The target was mitochondrial palmitoyl-protein thioesterase ABHD10 from Pseudomonadota.

Target sequence: MPDLECPFEFPTPEGRSLRGLLIPPPTSNAPLLVFLSGFRSVHSGYKASAIAAWAAQNGCGCLRFDHLGHGISDGPFEAFRIGRGIEEAAAAIASVLQPGQALVLVGSSMGGWMGLEIARRRLLPVAGLLLIAPATEFIARRLGGALRARNRLSQDAGPCRHARPL

Starting nanobody (both chains numbered sequentially): DVQLQESGGGLVQAGGSLRLSCAASGSIDKLLMVGWWRQAPGKEREFVARIVNSVPPTLADSVKGRFTISIDSAENTLALQMNRLKPEDTAVYYCFAIRNHDYWGQGTQVTVSS

Predicted starting complex, target first:
Amino acid sequence: MPDLECPFEFPTPEGRSLRGLLIPPPTSNAPLLVFLSGFRSVHSGYKASAIAAWAAQNGCGCLRFDHLGHGISDGPFEAFRIGRGIEEAAAAIASVLQPGQALVLVGSSMGGWMGLEIARRRLLPVAGLLLIAPATEFIARRLGGALRARNRLSQDAGPCRHARPL
Amino acid sequence: DVQLQESGGGLVQAGGSLRLSCAASGSIDKLLMVGWWRQAPGKEREFVARIVNSVPPTLADSVKGRFTISIDSAENTLALQMNRLKPEDTAVYYCFAIRNHDYWGQGTQVTVSS
Repeated sequence: MPDLECPFEFPTPEGRSLRGLLIPPPTSNAPLLVFLSGFRSVHSGYKASAIAAWAAQNGCGCLRFDHLGHGISDGPFEAFRIGRGIEEAAAAIASVLQPGQALVLVGSSMGGWMGLEIARRRLLPVAGLLLIAPATEFIARRLGGALRARNRLSQDAGPCRHARPL
Repeated sequence: DVQLQESGGGLVQAGGSLRLSCAASGSIDKLLMVGWWRQAPGKEREFVARIVNSVPPTLADSVKGRFTISIDSAENTLALQMNRLKPEDTAVYYCFAIRNHDYWGQGTQVTVSS
């Protein structure tokens, strides 16, 4: 099975980069799901990986990345601050979000709180917010029914590049 | 909400330059992402350039080295400086912004003759 994920990197103004993985949406009409990690969690965790796998199977894009000071992202752990983390996450999402693309934020614990703040502060055009419960399959089935993009996958939707035209 | 209005389009010879401007009704510095998309006849709208927050601008490969995007906070405008224009740059150019919604300008025509 080809891996649809490609490296993601977003530099903050201070020169530190957020890093993770992106499944490019297969069409401009496909939703982008974004997994927001919890405190001390990384983009490669079970919940994030399950959401990415679901997105791949259902014709959606998926962005997952580590906050500063976490996982493969820059900076010491002590540099992470949730207020700046919210703004950094919003900017990282904006760097890959295409015009008109439905945006669904997915998170648990701190990541869920961050998603709520992004929506509350109207930083991005959030179409949906999912707080992950232990029943990840339940959430994925409901998301698939509500946001299922037509499966019009083509080879032209291959690996992403950060600067790729939208 | 936010209203965007482009200006500065027109007819120019290949190799020439144009400067597009986009005026915003609200503070442009409060918009998370602002940028330019273009649509050539018979084609889908395509990305040209954007500024996300305070990070360096991103430009499409086809315009790198020729186009520059900038924000003038004092005038509350987004600009696109287009140099060494080619016939392939002929399109309607749209100002675009993201906040709680997508916001589009009305578009301005750029025509590059050979």

All structures and binding effects described here were computed, and none were measured.

## Variant 1: L32I, N100A

The binder's L32, in CDR1, lay against target A90, A91, A94 and L124, while N100, in CDR3, touched target R122. The substitutions enhanced predicted affinity, making this variant the incumbent.

I32 kept the three helical alanines but lost L124. A100 formed a backbone-to-backbone hydrogen bond with R122, to which binder R99 and H101 also gained hydrogen bonds. A better-seated CDR3 may explain the gain, though neither mutation was tested alone.

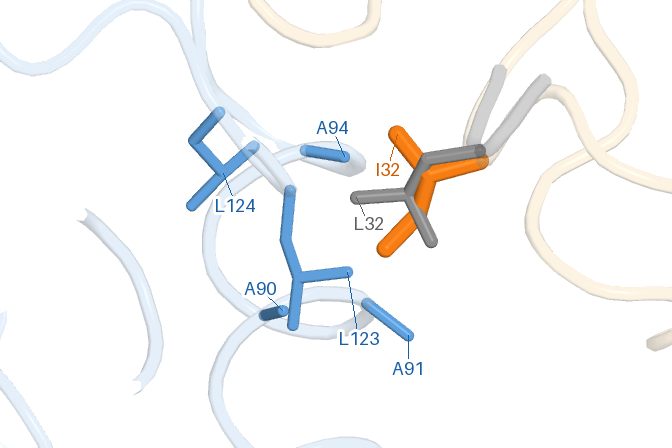
L32I (old side chain gray, new orange) with target A90, A91, A94 and L124 (blue). Each close-up shows one of several predicted models, with close polar atoms joined by dashes; the text follows the consensus of the predictions, so the two can differ.

## Variant 2: I98M

In the incumbent, CDR3 residue I98 touched target P125. The sequence containing I98M was predicted to bind more tightly and was carried forward.

M98 reached both L97 and P125 of the target, and binder I32 regained L124. Methionine's longer, flexible chain probably fitted this nonpolar patch better.

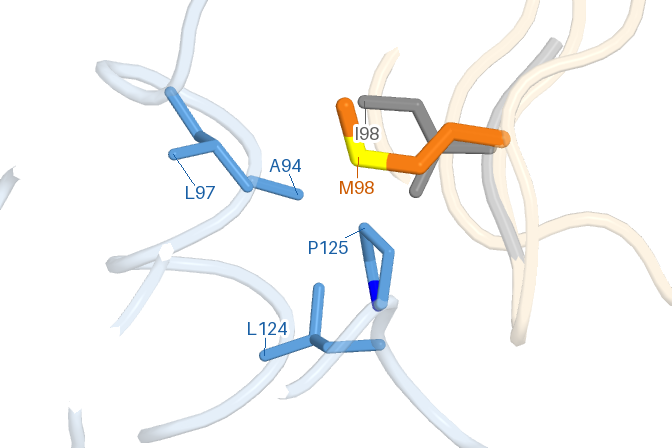
I98M with target L97, L124 and P125.

## Variant 3: P56F

P56, in CDR2, had no lasting target contact. With P56F, predicted binding held roughly steady, and the incumbent stayed.

The ring covered target F10, P11, T12 and P13, but binder V55 lost F10 and P13, and R99 lost its hydrogen bond to target R122. Gains and losses apparently cancelled.

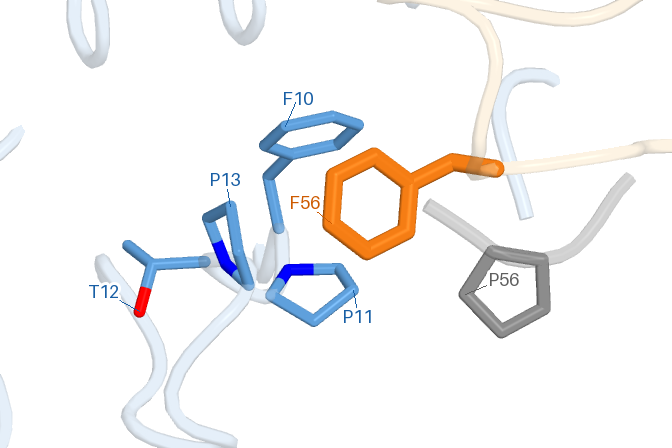
P56F with target F10 through P13.

## Variant 4: R99K, A100K

CDR3 residues R99 and A100 both hydrogen-bonded to the backbone of target R122, and R99 also touched L123. Introduced into the incumbent, the lysines produced a large predicted loss in binding.

K99 only grazed the target loop. K100 kept the backbone bond but brought a positive charge near R122, so repulsion and the lost R99 bond may both have contributed.

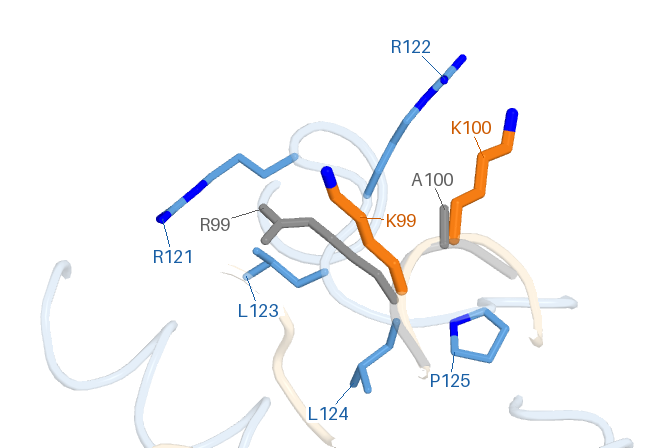
R99K and A100K with target R121 through P125.

## Variant 5: A100G, D102I

In CDR3, A100 held target R122, while D102 touched target P99 and hydrogen-bonded to the G100 backbone. With these mutations, predicted binding suffered greatly.

No reliable pose emerged. Glycine may have loosened the loop, and isoleucine's side chain could not supply aspartate's hydrogen bond.

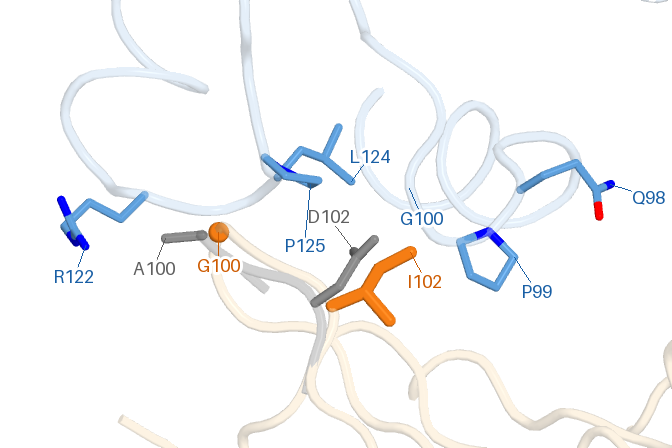
A100G and D102I, overlaid on the earlier pose, with target P99, G100 and R122.

## Variant 6: I32F

The binder's I32 rested on target A90, A91, A94 and L124. The I32F substitution sharply reduced predicted affinity.

F32 touched the same residues, so the contacts did not explain the loss. A rigid ring may have been too bulky against this helix.

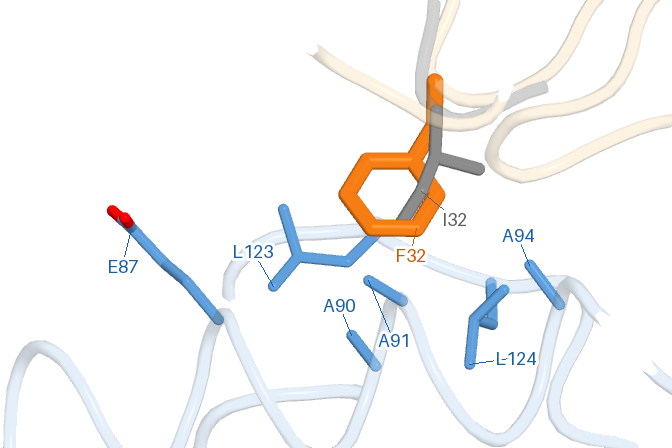
I32F with target A90, A91, A94 and L124.

## Variant 7: V55M, A100V

V55, in CDR2, touched target F10, T12 and P13, and A100 was bonded to target R122. The sequence containing both mutations was predicted to bind far more loosely.

M55 added target P11, whereas V100 still touched R122 but lost the backbone hydrogen bond. Valine's branching may have disturbed the pairing, although M55 could have shared responsibility.

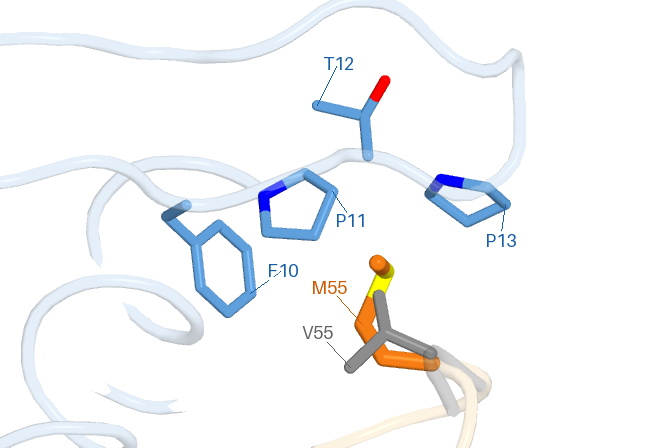
V55M with target F10 through P13.

## Variant 8: P56F, R99N, H101N

Binder P56 had no stable contact, R99 engaged target R122 and L123, and its CDR3 neighbor H101 hydrogen-bonded to R122. Predicted binding improved over the incumbent, and all three mutations were retained.

F56 again took over target F10 through P13 at V55's expense, while both asparagines only brushed the target. Since P56F alone had been neutral, the asparagines apparently mattered, alone or together with it. Less positive charge near R122 might have helped, but the contacts offered no clear explanation.

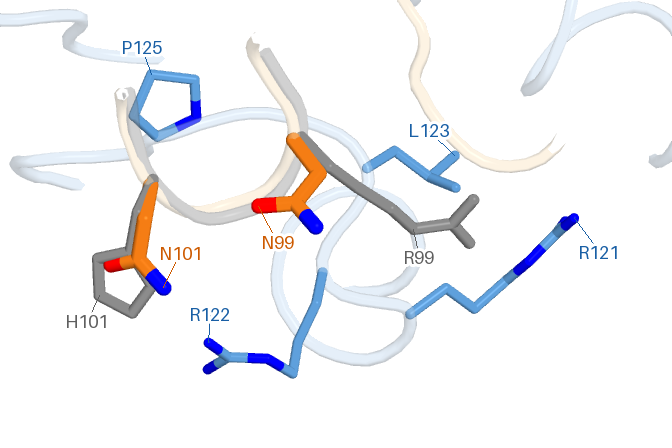
R99N and H101N with target R122, L123 and P125.

## Variant 9: N53A, F56P, M98R

In CDR2, N53 grazed target A91 and F56 covered F10 through P13; M98 lay on target L97 and P125. Introduced together, the mutations produced a predicted loss in binding.

The pose shifted, and A53 and P56 made no lasting contact. R98 kept methionine's partners and added hydrogen bonds to the backbones of target A94, L97 and Q98. These may not have offset losing the ring and placing a charge on a nonpolar patch.

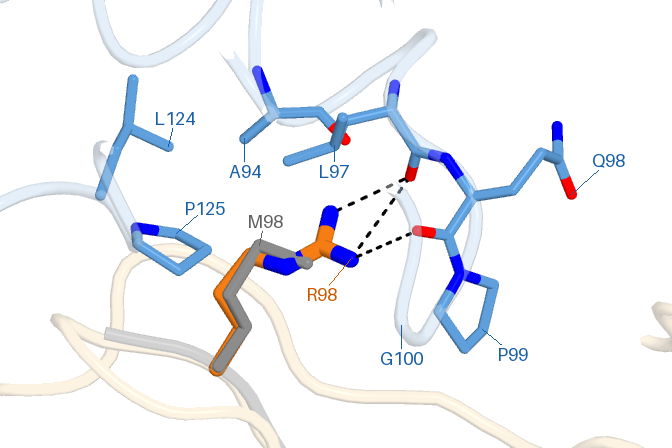
M98R with target A94, L97, Q98 and P125.

## Variant 10: M33L, N53A

M33, in CDR1, lightly touched target A94 and L97, as binder N53 did target A91. Here, predicted binding suffered.

L33 settled against A94, and A53 still only skimmed A91, leaving the decline unexplained. Either mutation might have altered loop shape.

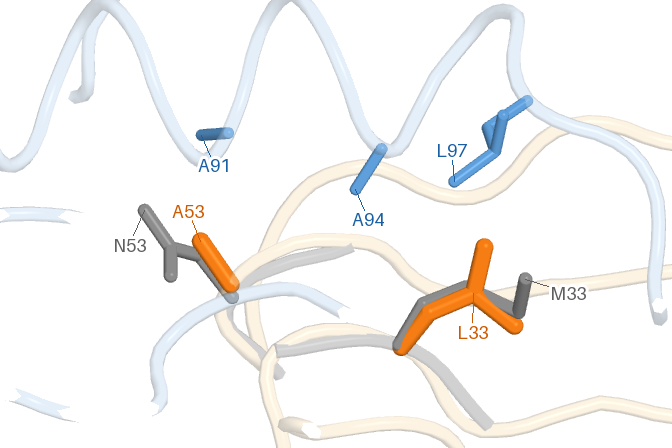
M33L and N53A with target A91, A94 and L97.

## Variant 11: N53V, A100L, D102V

Binder N53 sat beside target A91, while A100 and D102 bonded to target R122 and G100, respectively. The substitutions greatly reduced predicted affinity.

The model found no dependable pose. Crowding at position 100 and loss of the aspartate's hydrogen bond were plausible causes.

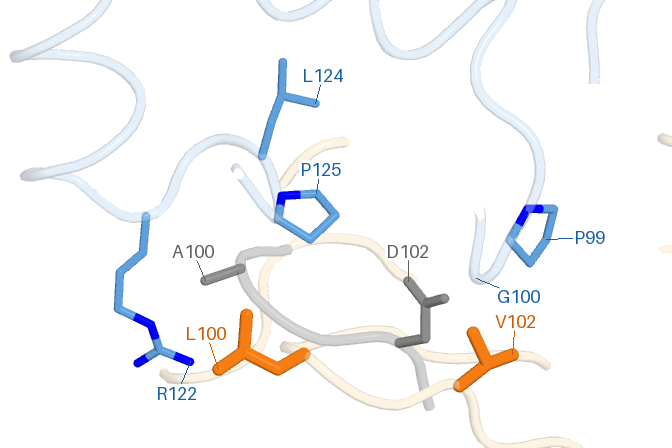
A100L and D102V with target P99, G100 and R122.

## Variant 12: F96Y, A100N, D102P

Binder F96, at the base of CDR3, touched target P99, and A100 and D102 held their hydrogen bonds. The sequence containing these mutations was predicted to bind much more loosely.

Its pose was uncertain. The starting design had accommodated N100, which cast suspicion on the added hydroxyl at 96 or the backbone-restricting proline at 102.

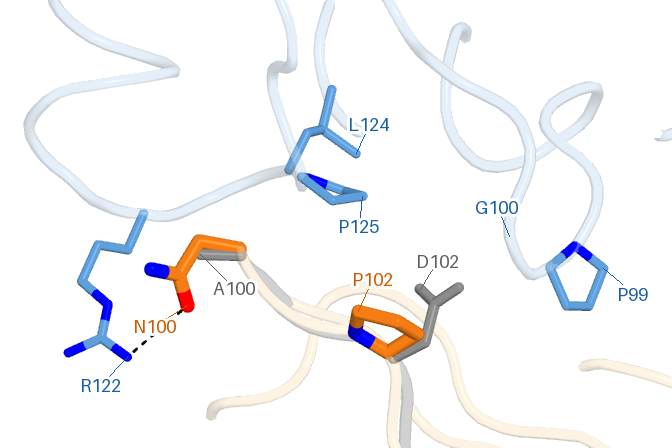
A100N and D102P with target P99, G100 and R122.

## Variant 13: I32Y, D102I

Binder I32 contacted target A90, A91 and A94, and D102 engaged target P99 and G100. Predicted binding deteriorated steeply against the incumbent.

No trustworthy pose was obtained. An aromatic ring at 32 and removal of D102 had each accompanied large losses before, so either could have been responsible.

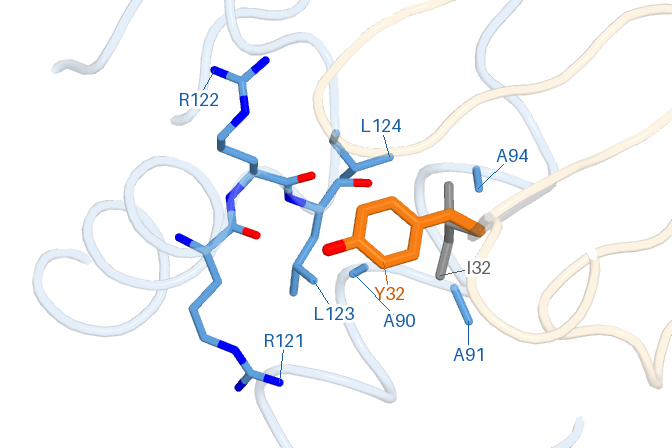
I32Y, overlaid on the earlier pose, with target A90, A91 and A94.

## Variant 14: L31F, S54N

Neither L31 in CDR1 nor S54 in CDR2 consistently touched the target. Introduced into the incumbent, the mutations produced essentially no change in predicted binding and were not kept.

The new residues also stayed clear of the target, which probably explained their tolerance.

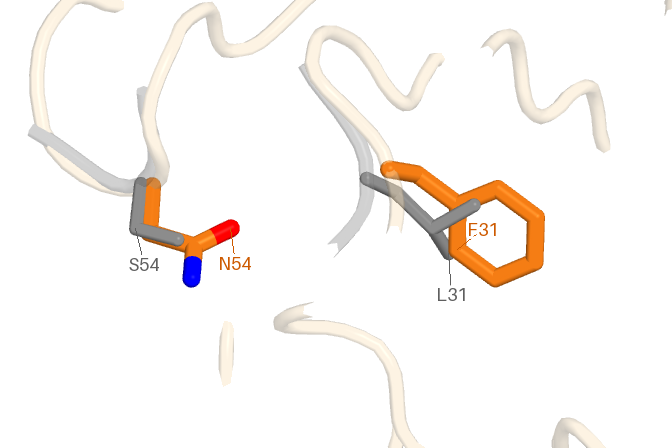
L31F and S54N, with no target residue near enough to draw.

## Variant 15: F96D

The binder's F96 lay against target P99. With F96D, predicted binding suffered severely.

D96 scarcely reached the proline. A short, charged side chain probably could not replace the nonpolar contact between the rings.

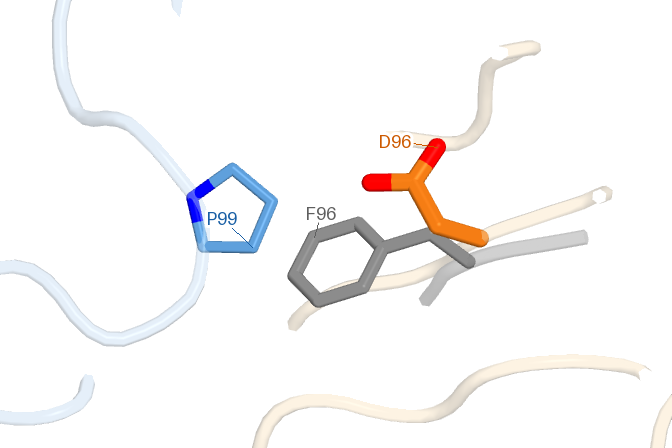
F96D with target P99.

## The final design

Variant 8 was the best overall, carrying L32I, P56F, I98M, R99N, N100A and H101N. Its interface was modelled confidently, and its predicted binding far exceeded that of the start.

Final sequence: DVQLQESGGGLVQAGGSLRLSCAASGSIDKLIMVGWWRQAPGKEREFVARIVNSVFPTLADSVKGRFTISIDSAENTLALQMNRLKPEDTAVYYCFAMNANDYWGQGTQVTVSS

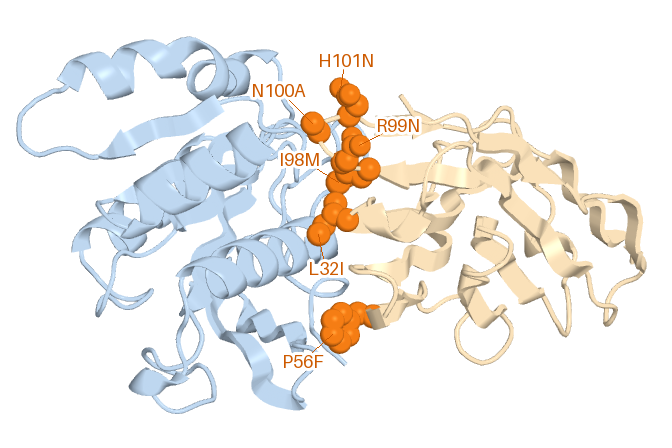
The final complex, with the target pale blue, the binder pale orange and the mutated side chains as orange spheres.

The predictions favored fitted nonpolar contacts supported by hydrogen bonds to the target's backbone. The target helix suited an aliphatic residue at binder position 32, flanked by binder V52 and the hydrogen-bonding R50, neither of which was varied. Target L97 and P125 suited methionine at 98, and target P99 suited phenylalanine at 96, alongside framework W37 and W104. Phenylalanine at 56 covered target F10 through P13, but appeared in an improvement only with asparagines at 99 and 101.

Alanine at 100 and aspartate at 102 appeared to anchor CDR3 to target R122 and G100, though neither position was varied alone. The predictions argued against aromatics at 32, an acid at 96, bulk or positive charge at 100, and nonpolar replacements for D102.